How does a small protein grip a surface where greasy patches and charges lie side by side? The target here was a CARDB domain-containing protein from Candidatus Micrarchaeota, and its site combined strands and loops bearing a tryptophan, aliphatic side chains, arginines and acids. A binder had to cover the nonpolar parts without stranding the charges. The structures and binding outcomes that follow all came from computation, and none was measured.

The target sequence, possibly one domain of the protein: MVDFSLRVHPDVLFAYSQHYVNLIIRVENRGSKPLWCEGDVKVPESLSLSPTNNLLKGRVRIGIVEKNEFLEKSVRIFGNQYTAPQVYQADVTIYAFNKDGIIETRMQKNIEIRCEKKKDESI

The starting minibinder, 69 residues long: MTTAEEIEKLLNEGKMFALREVVVQLPKEELKEVKRQLSKRTRKILKKPGFFKYYYDPELGIDVENPDQ

Folding the sequences together gives this model.
Amino acid sequence: MVDFSLRVHPDVLFAYSQHYVNLIIRVENRGSKPLWCEGDVKVPESLSLSPTNNLLKGRVRIGIVEKNEFLEKSVRIFGNQYTAPQVYQADVTIYAFNKDGIIETRMQKNIEIRCEKKKDESI
Amino acid sequence: MTTAEEIEKLLNEGKMFALREVVVQLPKEELKEVKRQLSKRTRKILKKPGFFKYYYDPELGIDVENPDQ
């Protein structure tokens, strides 16, 4: 039995700027056998997985998640000078493979990425 | 032993976790060369589960779709 959770850090992506947040994927194995885990990440057109190119999809290797352990991996999600303030959504699909290379589990979750205009620094 | 020879050995031994660890670390040009050196049989076996669909991009720290697939 494999489960995963998502978080974003920092929790705000600044709009209209070359800025990124980390999407952190935590995969936990509560089963009895080790599993190889990978994830597909998809972001909307206003965001990118690359600082220099328009890259909307990528695959993240999590690794071998042993019995009763977890692994975390982070993926950078970039905005650009045209990224407007709004709530964006990233989609993550986790695949878990057994030692014979057969997919045992496929799970999908999404997470909101809050994009806000950078405020004047007062004081 | 070359990376292709290691992959052939691991496949024949059924060690799929170790095989994945070797393949998924390969950047584009290394994956291309390894794929070329593998037997036709092994390329077919590994293509079905998608071993060649992506290559590792070390600058991004993620795997990117392989246009040569």

The binder's second helix lay against the target's Trp36 and the stretch from Phe97 to Gly101, while its second strand paired with the target backbone at Arg59. A script chose the substitutions, and each candidate was compared with the template, the best design up to that point.

The first candidate carried Pro49Arg, in the binder's fourth helix, where the proline had no lasting contact with the target. The substitution was predicted to be beneficial, and it entered the template. Arg49 only grazed the target's Asp100 and Gly101, and a salt bridge from binder Arg20 to target Glu38 disappeared. A positive charge near Asp100 may have helped, as may removing a helical proline.

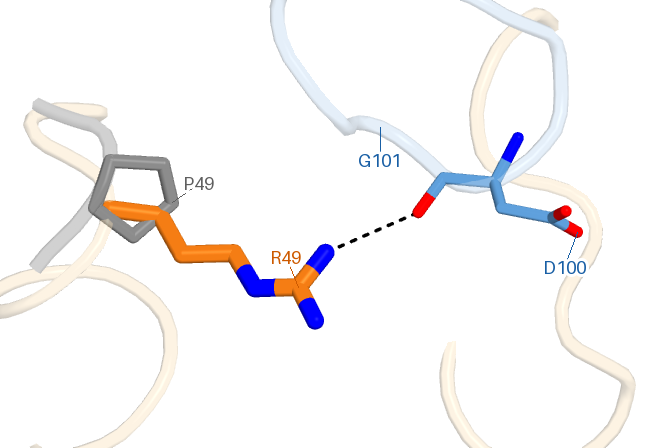
Pro49Arg near the target's Asp100 and Gly101, with the old side chain gray, the new one orange and target residues blue. Each close-up shows one of several predicted models, with close polar atoms joined by dashes; some don't hold up in repeat predictions, and the text doesn't count them.

Phe17Met changed a second-helix residue that nestled among the target's Pro34, Leu35, Trp36, Ile64, Asn98 and Lys99. The modelled interaction got much weaker. Methionine reached most of these neighbors but missed Trp36, and binder Met16 lost touch with target Lys99. A flexible chain probably filled this space less well than a broad, rigid ring.

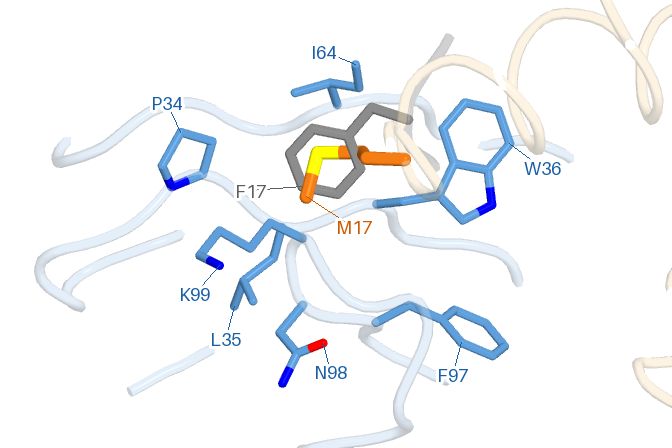
Phe17Met among the target's Pro34, Leu35, Trp36, Ile64 and Phe97 to Lys99.

Next came Met16Tyr, Asp63Arg and Val64Ile together. Helical Met16 had rested on the target's Lys99 to Gly101; in the second strand, Asp63 paired with target Arg59 and Val64 touched target Leu55. The predicted effect was strongly positive, and all three were carried forward. Tyr16 covered Asp100 and Gly101, Ile64 stayed on Leu55, and Arg63 kept the backbone pairing while forming a salt bridge to target Glu38, despite the like charge of Arg59 nearby. Binder Glu21 also gained a salt bridge to target Arg61, and binder Tyr54 a hydrogen bond to Arg59, though binder Ile62 left target Val75. The gain could not be assigned to any one substitution.

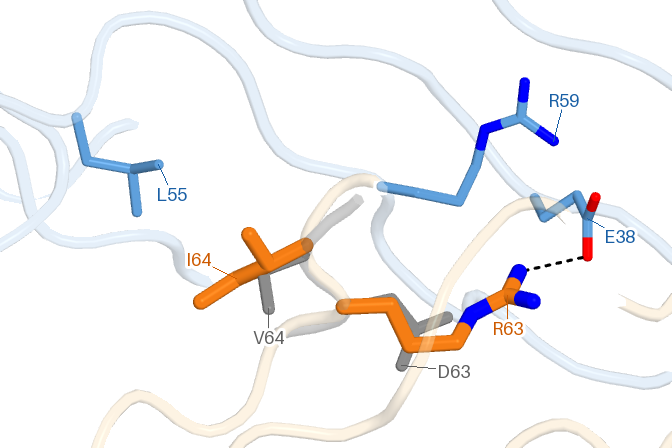
Asp63Arg and Val64Ile with the target's Glu38, Leu55 and Arg59.

Arg20Gly, Gly61Pro and Ile62Gln altered both helix and strand. Arg20 had leaned on the target's Trp36 and Phe97, Gly61 had brushed Lys73, and Ile62 had sat against Leu49. The combination was predicted to be strongly deleterious, and no reliable bound arrangement emerged. Glycine can loosen a helix, proline can disrupt a strand, and glutamine is less hydrophobic than isoleucine, so any might have contributed.

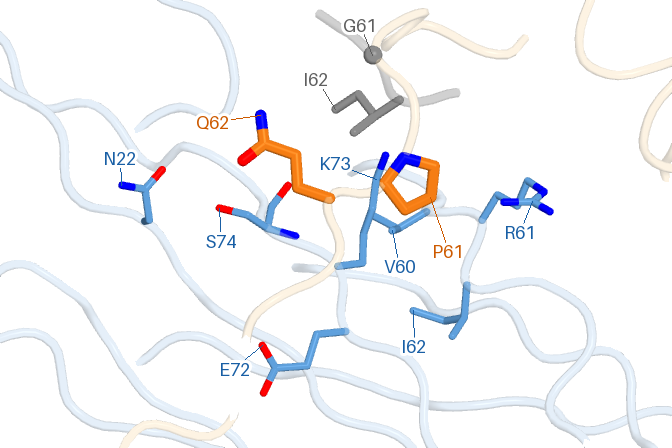
Ile62Gln and Gly61Pro laid onto the template's pose, near the target's Val60, Arg61 and Lys73.

Ile64Lys put a charge on the binder strand where isoleucine met the target's Leu55. It was predicted to be neutral, so the template stood. Lysine still lay against Leu55, suggesting that its hydrocarbon stem could supply the contact.

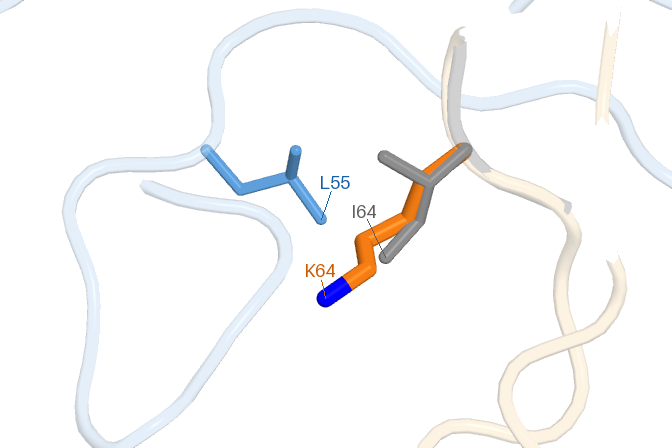
Ile64Lys beside the target's Leu55.

The following candidate combined Val23Ile, Ile45Glu and Glu65Leu. The two helical residues had no persistent target contact, and Glu65, in the second strand, only skimmed target Lys57. The modelled interaction was essentially unchanged, and none was kept. None of the new side chains settled against the target, consistent with positions peripheral to the interface.

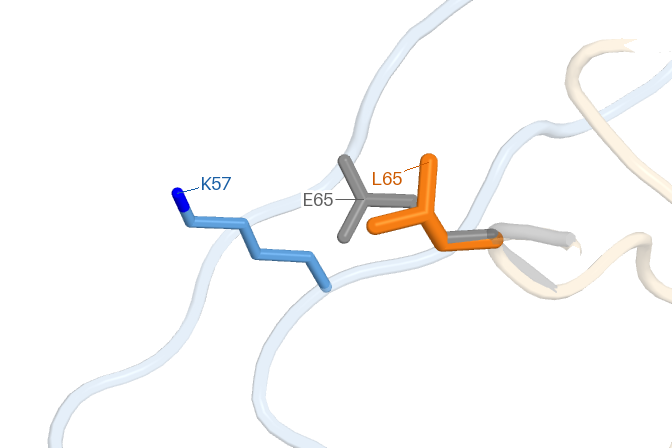
Glu65Leu near the target's Lys57.

Phe17Ile, Glu21Ala and Glu65Met replaced the ring beside target Leu35 and Trp36, the acid that touched Trp36 and bridged to Arg61, and the acid near Lys57. The predicted effect was strongly negative. Ile17 no longer reached Pro34 or Leu35, Ala21 retained Trp36 without the salt bridge, and Met65 made no steady contact. Binder Arg20 regained target Glu38, but that apparently could not offset the losses in the helix.

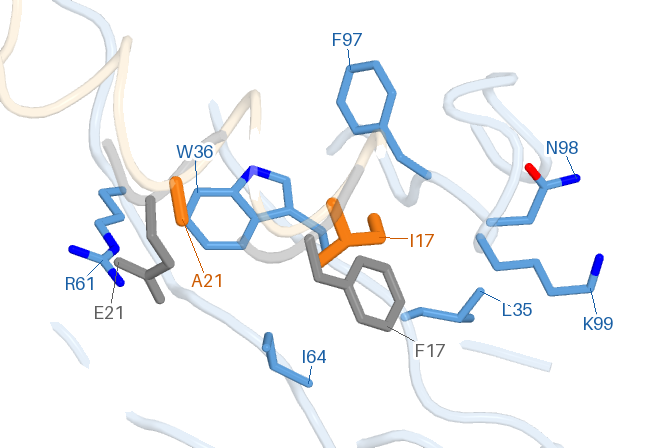
Phe17Ile and Glu21Ala around the target's Leu35, Trp36, Arg61 and Ile64.

In Tyr16Glu, Arg20Met and Ile62Glu, the outgoing residues had touched the target's Asp100 and Gly101, Trp36 and Phe97, and Leu49, respectively. The modelled interaction weakened sharply. Glu16 and Met20 kept the old neighbors and added others, while Glu62 traded Leu49 for contact with Val60, a hydrogen bond to the Arg61 backbone and a salt bridge to Lys73. Placing an acid beside Asp100 and giving up a hydrophobic contact may have outweighed these additions.

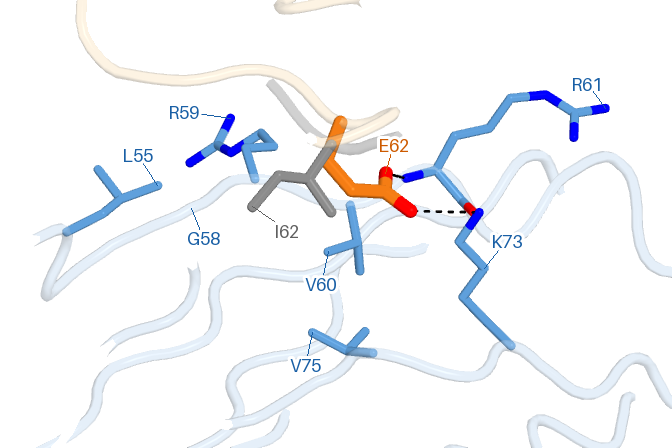
Ile62Glu with the target's Val60, Arg61, Lys73 and Val75.

Another candidate brought Arg49Ser, Tyr54Lys and Leu60Tyr. Arg49 had been at the fringe of target Asp100 and Gly101, first-strand Tyr54 had lain against and hydrogen-bonded to target Arg59, and Leu60, in a loop, had touched target Ser50. This set was predicted to be highly deleterious, and the binder could not be placed with confidence. Repulsion between Lys54 and Arg59 was one possible cause among several.

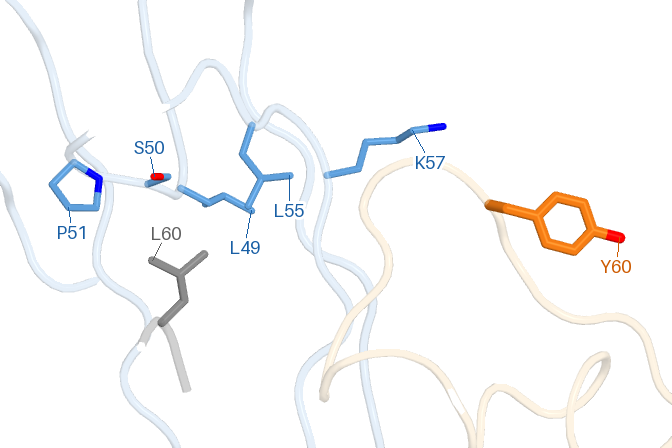
Leu60Tyr laid onto the template's pose, near the target's Leu49, Ser50 and Pro51.

Tyr16Asn, Phe17Met and Ile62Trp exchanged the two helix aromatics, which together spanned the target's Trp36 and Asn98 to Gly101, and the strand residue on Leu49. The predicted effect was heavily negative. Yet Asn16 hydrogen-bonded to the Lys99 backbone, Met17 reached all of phenylalanine's partners, and Trp62 spread across Val41, Leu49, Leu55, Gly58 to Val60 and Val75. Apart from binder Leu60 leaving Ser50, the contacts offered little explanation, although Phe17Met had already fared badly alone.

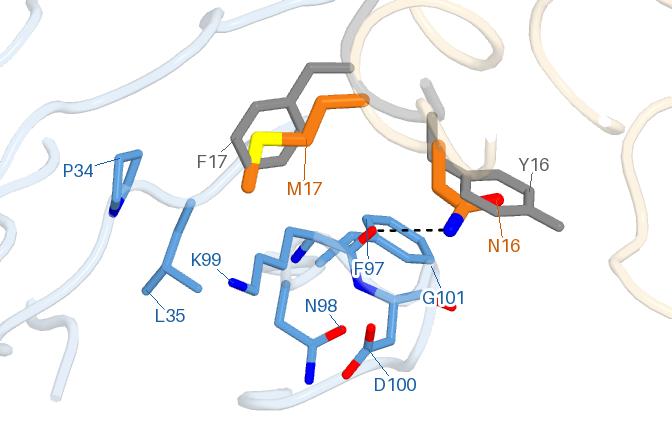
Phe17Met and Tyr16Asn with the target's Pro34, Leu35 and Phe97 to Gly101.

Tyr16Arg and Arg49His changed the binder residues near target Asp100 and Gly101, and Arg63Pro changed the one engaging Glu38 and Arg59. The modelled interaction became far weaker, with no dependable pose. Proline lacks a backbone amide hydrogen and could have broken the strand pairing, though it was not tested alone.

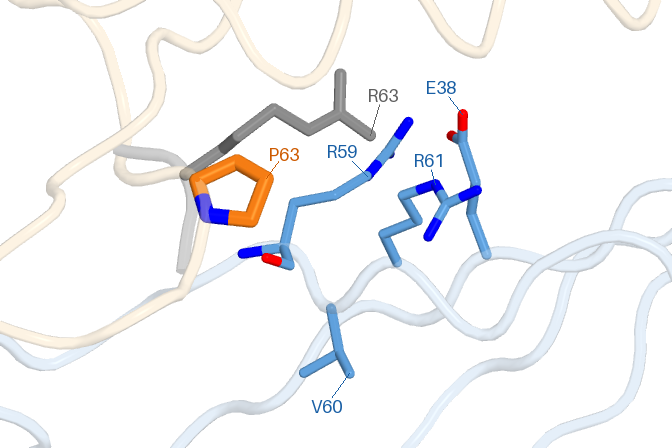
Arg63Pro with the target's Glu38, Arg59, Val60 and Arg61.

Leu60Gln, Ile64Met and Glu65Ser affected the binder's contacts with target Ser50, Leu55 and, marginally, Lys57. Together they were predicted to be deleterious. Gln60 hydrogen-bonded to Ser50, Met64 remained on Leu55, and Ser65 had no steady partner. Since positions 64 and 65 had tolerated other changes, suspicion fell on Gln60, whose hydrogen bond may not have repaid the lost nonpolar packing.

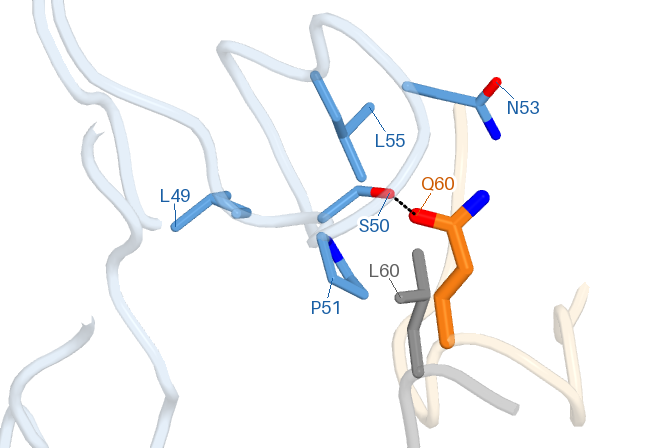
Leu60Gln beside the target's Leu49, Ser50 and Pro51.

Then came Glu21Asp, Arg49His and Arg63Lys, at binder positions facing target Trp36 and Arg61, Asp100 and Gly101, and Glu38 and Arg59. The predicted effect was negative. Asp21 and Lys63 preserved their salt bridges, but Asp21 now hydrogen-bonded to Trp36 instead of lying against it, His49 lost contact, and binder Tyr54 lost its hydrogen bond to Arg59. Conserving the charges at 21 and 63 was apparently not enough.

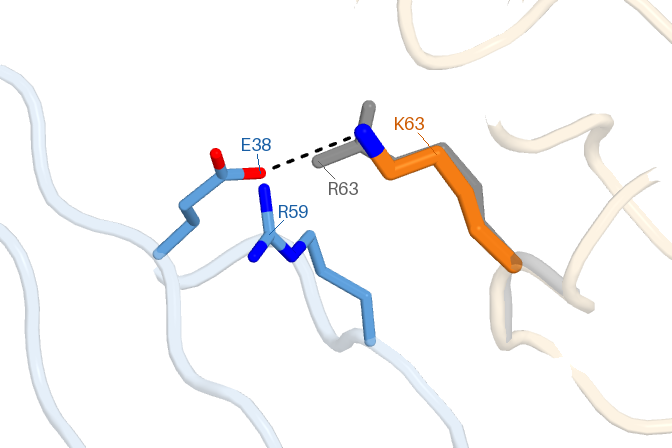
Arg63Lys with the target's Glu38 and Arg59.

Tyr16Trp, Glu21Gln and Arg63Tyr replaced the ring on target Asp100 and Gly101 and the residues salt-bridged to target Arg61 and Glu38. The modelled interaction got substantially weaker. Trp16 added a hydrogen bond to the Asp100 backbone, and Tyr63 stretched over Arg59, Val60 and Arg61. Both salt bridges and Tyr54's hydrogen bond vanished, although binder Arg20 picked up Glu38. Losing the charge at 21 or adding bulk at 63 may have been costly.

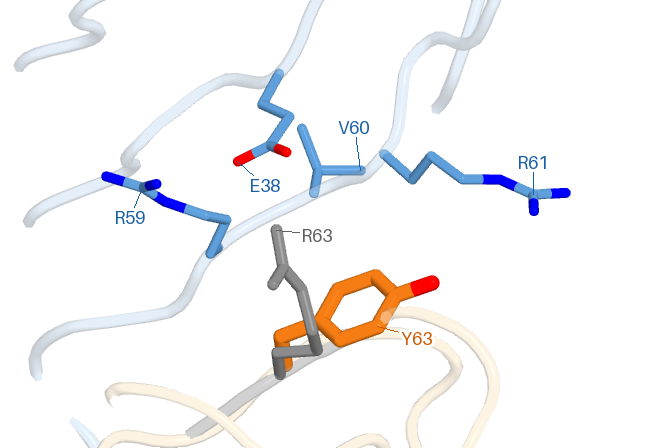
Arg63Tyr with the target's Glu38, Arg59, Val60 and Arg61.

With Arg20Tyr, Glu59Pro and Arg63Trp, the binder changed its contact with target Trp36 and Phe97, a loop residue just reaching Arg76, and the partner of Glu38 and Arg59. The outcome was predicted to be strongly deleterious. Tyr20 kept Trp36 but not Phe97, Pro59 made a backbone hydrogen bond to Arg76, and Trp63 covered Arg59 to Arg61 with no salt bridge. Again an aromatic at 63 accompanied a large loss, without being isolated as its cause.

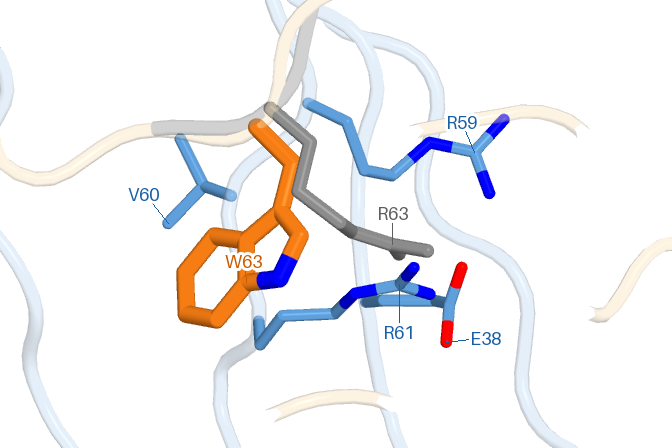
Arg63Trp with the target's Glu38, Arg59, Val60 and Arg61.

Arg63Asn changed only the strand residue that bridged to target Glu38 and paired with Arg59. Its predicted effect was neutral, and the template was retained. Asn63 preserved the backbone pairing and packing with Arg59, while the salt bridge and Tyr54's hydrogen bond were lost. Those bonds therefore seemed dispensable, perhaps because repulsion from Arg59 disappeared with them.

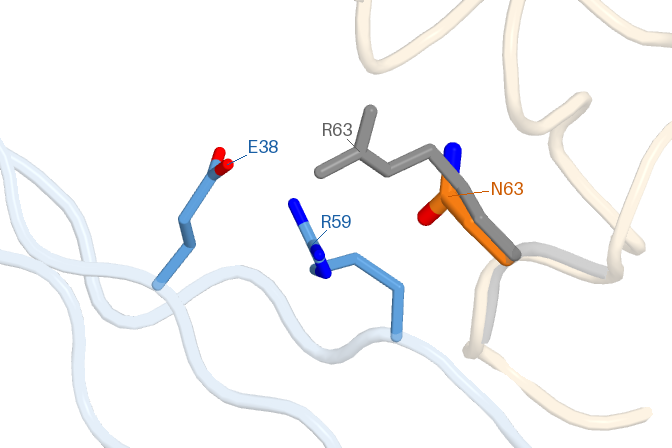
Arg63Asn with the target's Glu38 and Arg59.

Tyr16Leu, Glu21Tyr and Ile62Lys replaced binder residues touching target Asp100 and Gly101, Trp36 and Arg61, and Leu49. The predicted effect was severely negative, and the position of the binder became uncertain. Removing the acid near Arg61 or charging a hydrophobic position could each have been responsible.

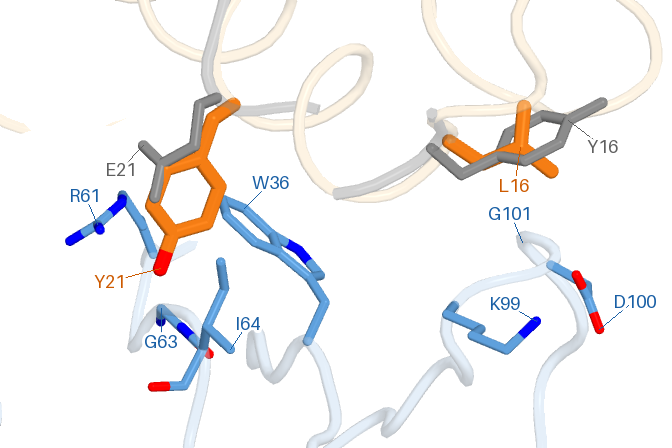
Glu21Tyr and Tyr16Leu laid onto the template's pose, near the target's Trp36, Arg61 and Lys99 to Gly101.

The best design overall was the third candidate, carrying Met16Tyr, Pro49Arg, Asp63Arg and Val64Ile. It had a confidently modelled interface and was predicted to bind far better than the start.

Its sequence: MTTAEEIEKLLNEGKYFALREVVVQLPKEELKEVKRQLSKRTRKILKKRGFFKYYYDPELGIRIENPDQ

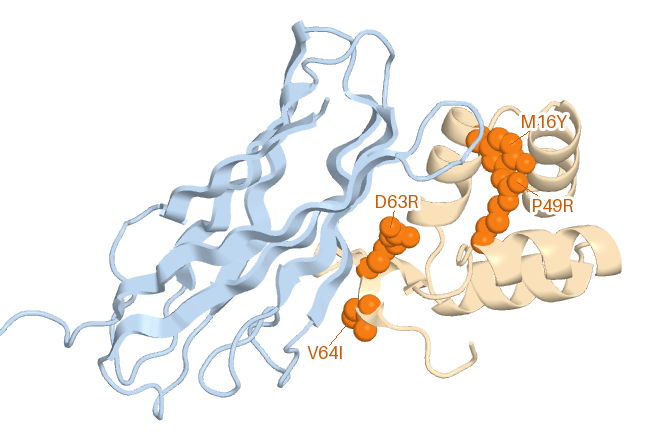
The final complex, with the target pale blue, the binder pale orange and side chains differing from the start as orange spheres.

For this target, the predictions favored a helix against Trp36 and a strand paired with Arg59. The clearest side-chain preference was phenylalanine at binder position 17, where methionine alone was very costly. Around it, they favored Tyr16 over target Asp100 and Gly101, Arg20 across Trp36 and Phe97, and Glu21 beside Arg61. Elsewhere they favored Tyr54 against target Arg59, and aliphatic Leu60 and Ile62 against Ser50 and Leu49. These preferences beyond Phe17 rested on grouped substitutions and were less certain.

Arginine was preferred to proline at binder position 49. Position 63 accepted arginine or asparagine with the backbone pairing intact, and position 64 accepted isoleucine or lysine against target Leu55. The predictions argued, tentatively, against prolines in the pairing strand, aromatics at 63, polar or bulky residues at 62 and loss of the acid at 21, even in candidates that gained new contacts.